Student: Which surface of the target, a DUF5071 domain-containing protein from Bacillales, does the nanobody cover?

Target: MDHLREYLPKDKHDFESVAVLKGLEREKITELIPNLLEWLRDMNWPIAAEIARLLLRYPEEVIPHLWMVLRSGDEIWKYWCLEYLVGELPRIHFLVFKEELERIANQPTRGEELEEVHSAARRVLEFFGTN

Starting nanobody, numbered sequentially along the chain: QVQLVESGGGLVQSGDSLRLSCTASGRSVSGFILGWYRQAPGKRRELVADIFDPSLINYADSVKGRFTISRDNTKDTVYLQMNSLKPEDTAVYYCNALDLLTGARYWGKGTQVTVSS

Predicted structure:
Amino acid sequence: MDHLREYLPKDKHDFESVAVLKGLEREKITELIPNLLEWLRDMNWPIAAEIARLLLRYPEEVIPHLWMVLRSGDEIWKYWCLEYLVGELPRIHFLVFKEELERIANQPTRGEELEEVHSAARRVLEFFGTN
Amino acid sequence: QVQLVESGGGLVQSGDSLRLSCTASGRSVSGFILGWYRQAPGKRRELVADIFDPSLINYADSVKGRFTISRDNTKDTVYLQMNSLKPEDTAVYYCNALDLLTGARYWGKGTQVTVSS
């Protein structure tokens, strides 16, 4: 793990590190997933969209980490992960999140309501054809 | 198909400890989230703790610092160590397994924990 930290972006403009990450072996990328997800805390960061696209190459490995994000207290992070990752997963994997998305959409916590996480959850549910 | 069997419940006094165990059978649950939920009379079932691996653990605020969840994938077993028990912890405790690839969810029958003052 520690030797892999050298591959992580150094700042929000470090597209060179993102380009290197795109060429890394699956084993190395999957160990870095928790660190890469940190960049989705603010999708206004220039490299964040590229990192989201990178993570989507590994949907099965990202799922446990996304599940834990949805259970965190960071509602802005939840919002962006719903918009850029959960909503882009293959349909078979969406079913893992369906019950939690329904909870957020219908019974949001106050923080989820204030940060519009319930609206993002509704958009994902509608995209996959769930009413 | 996964079958979950809980054990370790009982009647204890405030301040005591209990250790719950839940063993899965039917298929391996190594790729699942395993967890513990509880339901007190007249209340909704609530999450107590769940675990994917030692780096991905979640606890309810009411139990943080007192309860510890762990798992042993070689035995397909999840544990809940409950320390400093309070009367408010009185509930039926249910084991849960969630298959992160299919969304299939399995529940145990529950084990009663009763904490007297």
């Amino acid at each position: 793990m520690d030797h892999l930290r050298e591959y992580l972006p150094k700042d929000k403009h470090d597209f060179e590190s993102v380009a290197v990450l795109k060429g890394l072996e699956r084993e190395k990328i999957t160990e870095l997933i928790p660190n890469l997800l940190e960049w989705l805390r603010d999708m206004n960061w220039p490299i964040a969209a590229e990192i989201a696209r990178l993570l989507l190459r590994y949907p099965e490995e990202v799922i446990p980490h996304l599940w834990m994000v949805l259970r965190s207290g960071d509602e802005i992070w939840k919002y962006w992960c719903l918009e850029y990752l959960v909503g882009e997963l293959p349909r078979i994997h969406f079913l893992v999140f369906k019950e939690e998305l329904e909870r957020i959409a219908n019974q949001p916590t106050r923080g989820e309501e204030l940060e519009e996480v319930h609206s993002a959850a509704r958009r994902v549910l509608e995209f996959f054809g769930t009413n | 198909q996964v079958q979950l069997v809980e054990s370790g419940g009982g009647l204890v006094q405030s301040g005591d400890s209990l250790r719950l165990s839940c063993t899965a059978s039917g298929r391996s649950v190594s790729g699942f989230i395993l967890g513990w939920y509880r339901q007190a009379p007249g209340k909704r079932r609530e999450l107590v703790a769940d675990i994917f691996d030692p780096s991905l653990i979640n606890y309810a605020d009411s139990v943080k610092g007192r309860f510890t969840i762990s798992r042993d994938n070689t035995k397909d077993t999840v544990y809940l160590q409950m320390n400093s028990l309070k009367p408010e912890d009185t509930a039926v405790y249910y084991c849960n397994a969630l298959d992160l690839l299919t969304g299939a969810r399995y529940w145990g029958k529950g084990t009663q924990v009763t904490v007297s003052s």

Tutor: The site is a mostly helical patch mixing nonpolar and charged side chains. All structures and outcomes here are computed predictions, and real binding may differ.

Student: Take binder valine 29 to isoleucine in CDR1, with leucine 100 to proline and leucine 101 to tyrosine in CDR3. The start has no reliable placement, so no old contacts can be assigned. How does this mutant compare?

Tutor: It is predicted far ahead and becomes the parent sequence. Pro100 rests on target Pro64, and its backbone hydrogen-bonds to target Trp67. Tyr101 lies against the target's Ile63 and Pro64 and hydrogen-bonds to its Glu60 backbone. Ile29 makes no consistent contact, so the CDR3 pair probably matters more, though neither change is isolated.

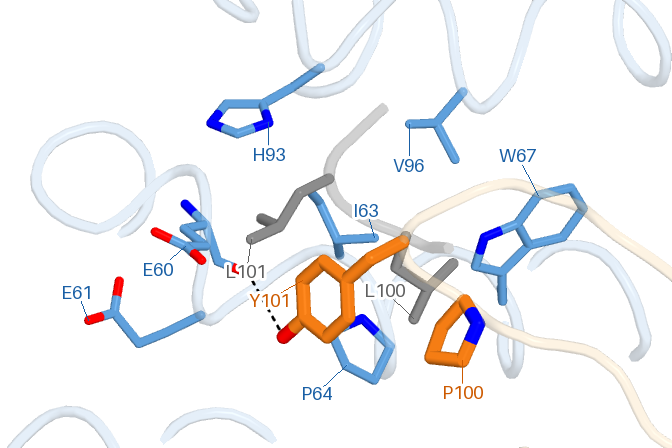
Leucine 100 to proline and leucine 101 to tyrosine, old side chains gray and new orange, with target Glu60, Ile63, Pro64 and Trp67 in blue. In every panel, a dashed line is a polar contact in that particular model; the text follows the consensus of the predictions, so the two can differ.

Student: In CDR2, Asp50 touches target Met68 and forms a salt bridge with target Arg71. Should aspartate 50 to asparagine, plus tyrosine 101 to glutamine, increase affinity?

Tutor: No, a large decrease is expected, with no dependable binding arrangement. Losing both the charge and the aromatic ring plausibly removes two anchors.

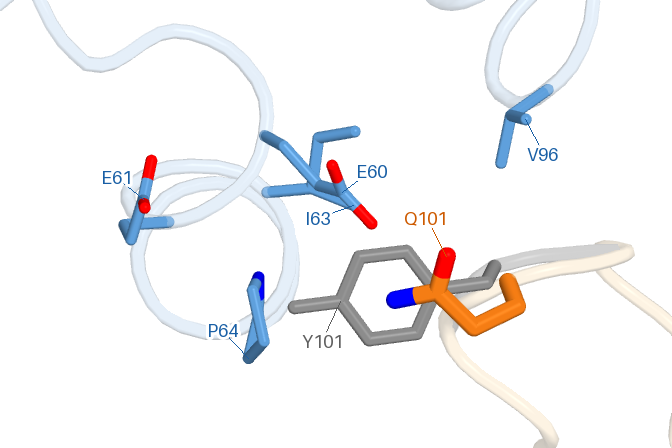
Tyrosine 101 to glutamine, overlaid on the parent's pose near target Glu60, Ile63 and Pro64.

Student: Asn58 in CDR2 hydrogen-bonds to the target's Met68 backbone and touches its Ser72. If I change asparagine 58 to serine and tyrosine 101 to histidine, does binding go down?

Tutor: Yes, predicted binding drops sharply, and the placement becomes uncertain. Both replacements are shorter and may fill their sites less well.

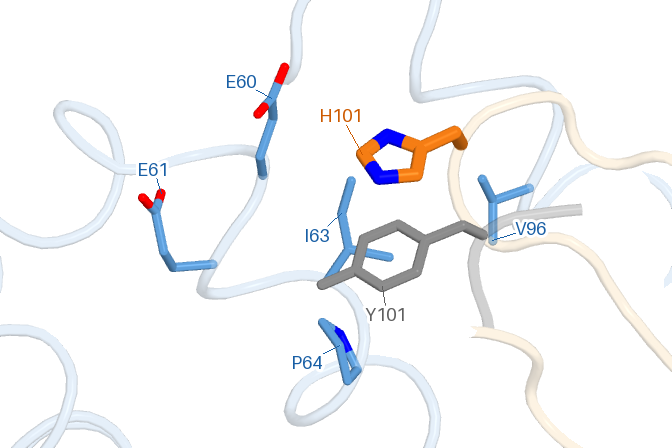
Tyrosine 101 to histidine beside target Glu60, Ile63 and Pro64.

Student: Leu56 in CDR2 contacts target His65 and Met68. How does leucine 56 to phenylalanine, with aspartate 50 to glutamate and tyrosine 101 to histidine, affect binding?

Tutor: It greatly erodes modelled binding. Yet Glu50 keeps the salt bridge, His101 keeps the backbone hydrogen bond, and Phe56 meets target Met68, Val69 and Trp77. Elsewhere, binder Leu98 loses target Arg71, and binder Arg105 loses its salt bridge to target Glu100. The fit may shift, but these contacts don't fully explain so large a drop.

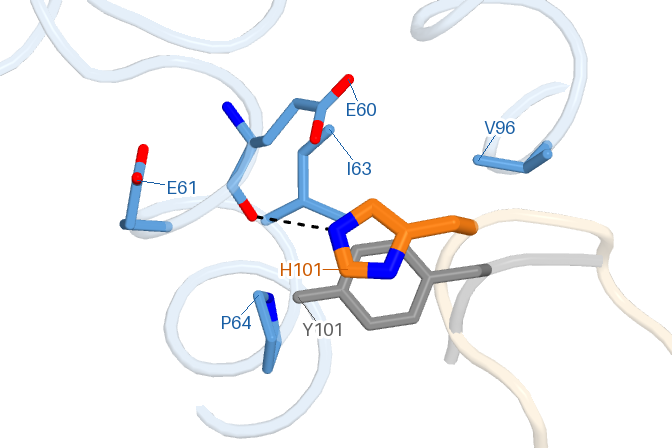
Tyrosine 101 to histidine, with target Glu60, Pro64 and Val96.

Student: Leu98 in CDR3 lies against target Trp67 and Arg71. Which way does affinity shift with leucine 98 to glutamine and leucine 56 to arginine?

Tutor: Neither way appreciably, by prediction, so the parent sequence stays. Gln98 hydrogen-bonds to target Arg71. Arg56 bonds to the target's Pro34 backbone and pairs with its Glu38, but approaches its positive Arg41. That repulsion and several lost polar contacts may cancel the gains.

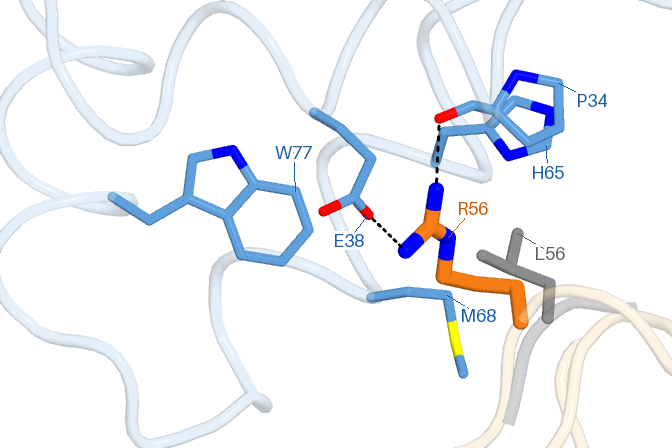
Leucine 56 to arginine among target Pro34, Glu38, His65 and Met68.

Student: Phe52 in CDR2 covers target Pro64 and Met68. How does phenylalanine 52 to glutamine, with aspartate 50 to asparagine and leucine 56 to glutamate, stack up against the parent sequence?

Tutor: It is predicted far behind, without a settled position on the target. Polar replacements probably suit the greasy surface around target Met68 poorly, and neutral Asn50 cannot form a salt bridge.

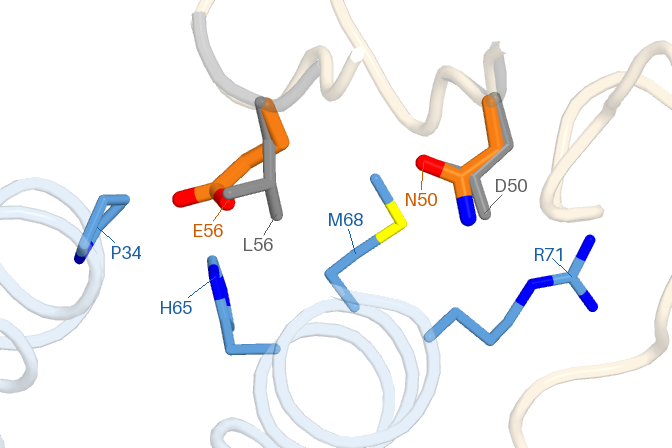
Leucine 56 to glutamate and aspartate 50 to asparagine, overlaid on the parent's pose by target His65, Met68 and Arg71.

Student: Is leucine 56 to methionine, with tyrosine 101 to arginine at the contact with target Pro64, expected to raise affinity?

Tutor: No, a steep decrease is expected. Met56 keeps leucine's partners and adds target Pro34, whereas Arg101 gives up tyrosine's contacts and only grazes target Val96. Losing tyrosine is the likelier cause.

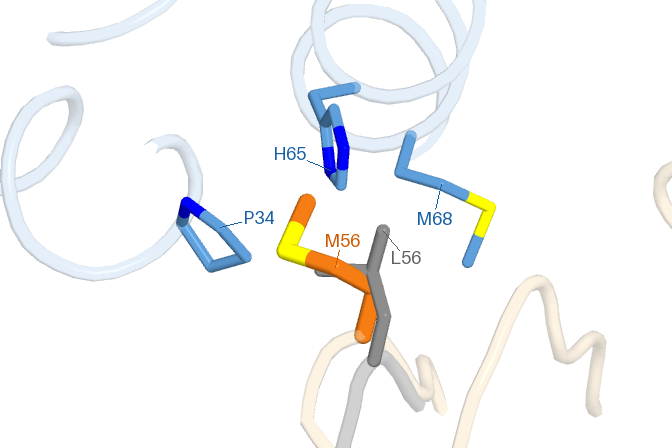
Leucine 56 to methionine near target Pro34, His65 and Met68.

Student: Ile33 in CDR1 sits against target Trp67 and Met68. If I introduce isoleucine 33 to tryptophan and asparagine 58 to histidine, does binding fall?

Tutor: Yes, it falls heavily in the prediction, and no convincing complex emerges. Tryptophan may be too bulky here, although histidine could also disrupt the bond to the target's backbone.

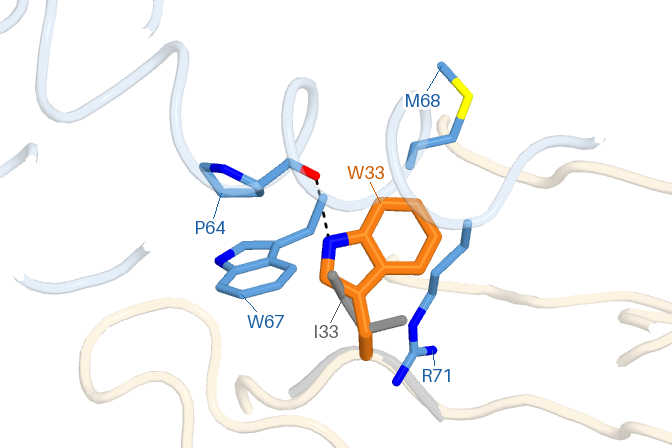
Isoleucine 33 to tryptophan with target Pro64, Trp67, Met68 and Arg71.

Student: Binder Pro100 contacts target Pro64 and Trp67. Briefly, what does proline 100 to valine do?

Tutor: It weakens predicted binding. Valine keeps both partners, but neighbouring Tyr101 loses its hydrogen bond to target Glu60. Proline's rigid ring may hold CDR3 in a shape that positions the tyrosine.

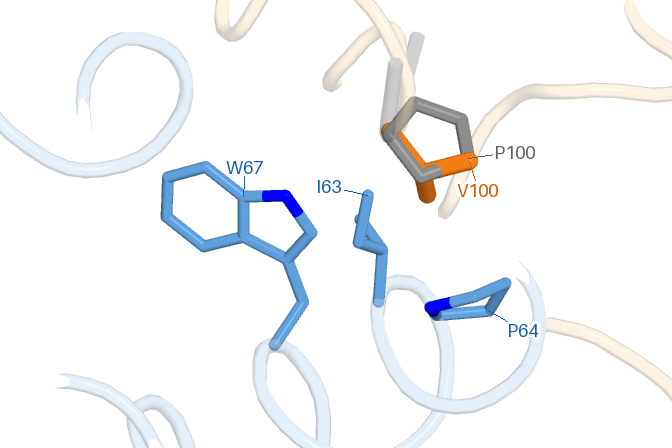
Proline 100 to valine beside target Ile63, Pro64 and Trp67.

Student: Binder Asp50 and Leu56 both touch target Met68. Where does affinity go with aspartate 50 to proline and leucine 56 to alanine?

Tutor: Far downward, by prediction, with no trustworthy placement. Proline removes the charge and may distort the strand, while alanine offers little nonpolar surface.

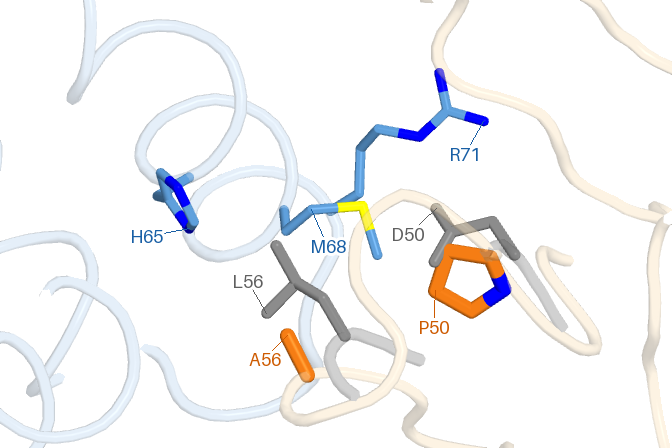
Aspartate 50 to proline and leucine 56 to alanine, overlaid on the parent's pose near target His65, Met68 and Arg71.

Student: Ile51 in CDR2 only brushes target Met68. How does isoleucine 51 to methionine, with isoleucine 33 to tyrosine and leucine 98 to threonine, compare with the parent sequence?

Tutor: This mutant is computed to be far behind, and its binding mode is unresolved. Enlarging one partner of target Trp67 while shrinking another may spoil the fit, but the changes can't be separated.

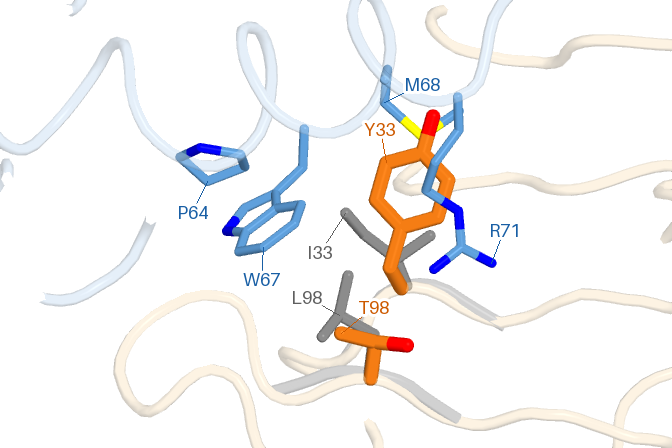
Isoleucine 33 to tyrosine and leucine 98 to threonine, overlaid on the parent's pose by target Trp67, Met68 and Arg71.

Student: Binder Asn58 meets the target's Met68 backbone and Ser72. Should asparagine 58 to glutamine increase affinity?

Tutor: Yes, an increase is expected, and this becomes the parent sequence. Gln58 keeps both contacts and also nestles against target Met68, although binder Phe52 loses that residue. The extra methylene probably improves packing while preserving the hydrogen-bonding amide that serine and histidine lack.

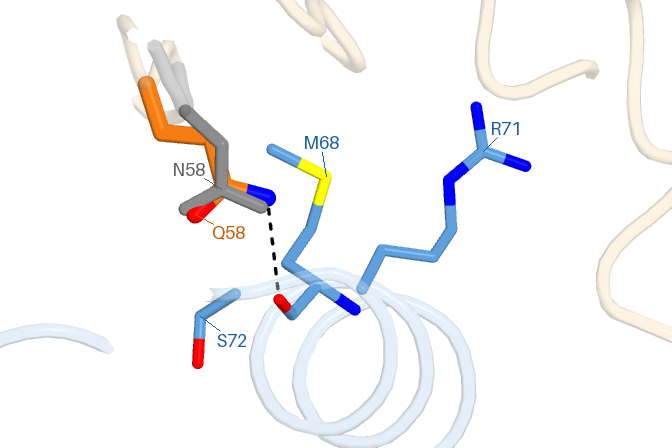
Asparagine 58 to glutamine with target Met68, Arg71 and Ser72.

Student: Ile57 in CDR2 hardly reaches target Met68. With isoleucine 57 to leucine, does binding go down?

Tutor: No, predicted binding holds about steady, and the change isn't kept. Leucine's contact is just as marginal, which probably explains it.

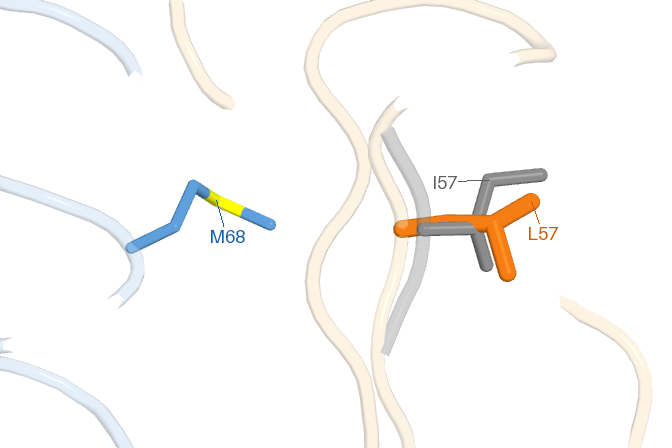
Isoleucine 57 to leucine near target Met68.

Student: Gly103 in CDR3 skims target Trp67 and Val96. How does glycine 103 to valine, with aspartate 50 to phenylalanine, alter binding?

Tutor: It severely erodes modelled binding, leaving no credible arrangement. Phenylalanine cannot form the salt bridge with target Arg71, and valine may strain or crowd the loop.

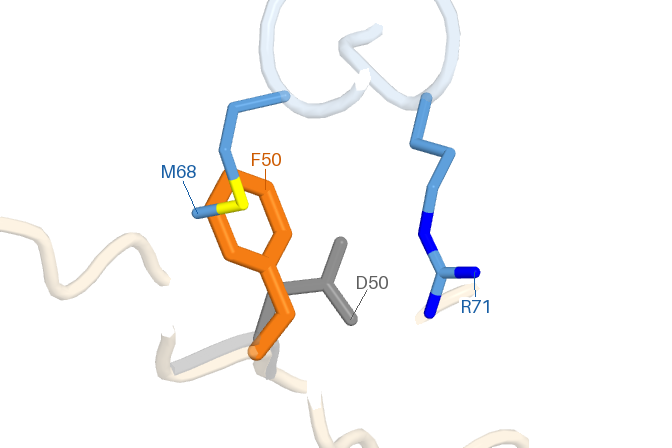
Aspartate 50 to phenylalanine, overlaid on the parent's pose beside target Met68 and Arg71.

Student: Binder Leu56 touches target His65 and Met68, and Arg105 in CDR3 pairs with target Glu100. Which way do leucine 56 to isoleucine and arginine 105 to glutamine move affinity?

Tutor: Upward, by prediction, and both are carried forward. Ile56 sits on target Pro34 and His65, while Gln105 loses the salt bridge and scarcely reaches target Arg71. Isoleucine's branching may fit better, but neither change can take sole credit.

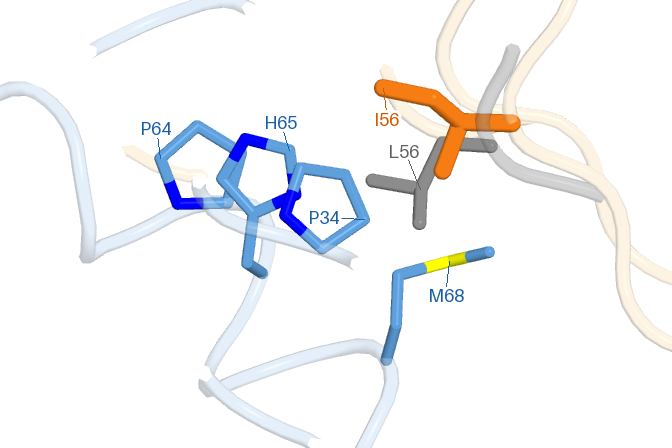
Leucine 56 to isoleucine among target Pro34, Pro64, His65 and Met68.

Student: Which design is best overall?

Tutor: That mutant, predicted far ahead of the start with a confidently modelled interface. It carries Ile29, Ile56, Gln58, Pro100, Tyr101 and Gln105.

Its sequence: QVQLVESGGGLVQSGDSLRLSCTASGRSISGFILGWYRQAPGKRRELVADIFDPSIIQYADSVKGRFTISRDNTKDTVYLQMNSLKPEDTAVYYCNALDPYTGAQYWGKGTQVTVSS

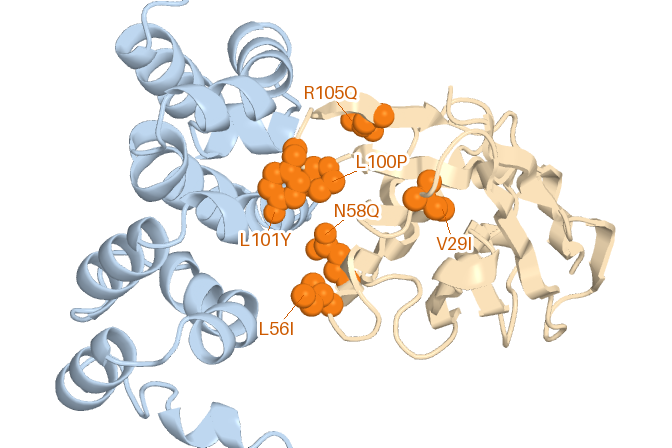
The whole final complex, target pale blue and binder pale orange, with side chains that differ from the start as orange spheres.

Student: So what does this target want from a binder?

Tutor: The predictions favor nonpolar cover for the target's Pro64, Trp67 and Met68, supplied by binder Ile33, Phe52, Leu98, Pro100 and Tyr101. They also favor surrounding target Arg71 with a salt bridge from binder Asp50 and hydrogen bonds from binder Tyr37 and Asn96.

Single changes give the clearest evidence: rigid proline at binder position 100, and glutamine's longer amide at 58. Combined changes suggest keeping a short acid at 50, tyrosine's ring and hydroxyl at 101, and a branched hydrophobic residue at 56. Position 57 tolerates leucine, and the salt bridge from 105 appears dispensable. With the same caution, the predictions favor avoiding large aromatics at 33, a polar residue at 52, and replacements for Asp50 or Tyr101.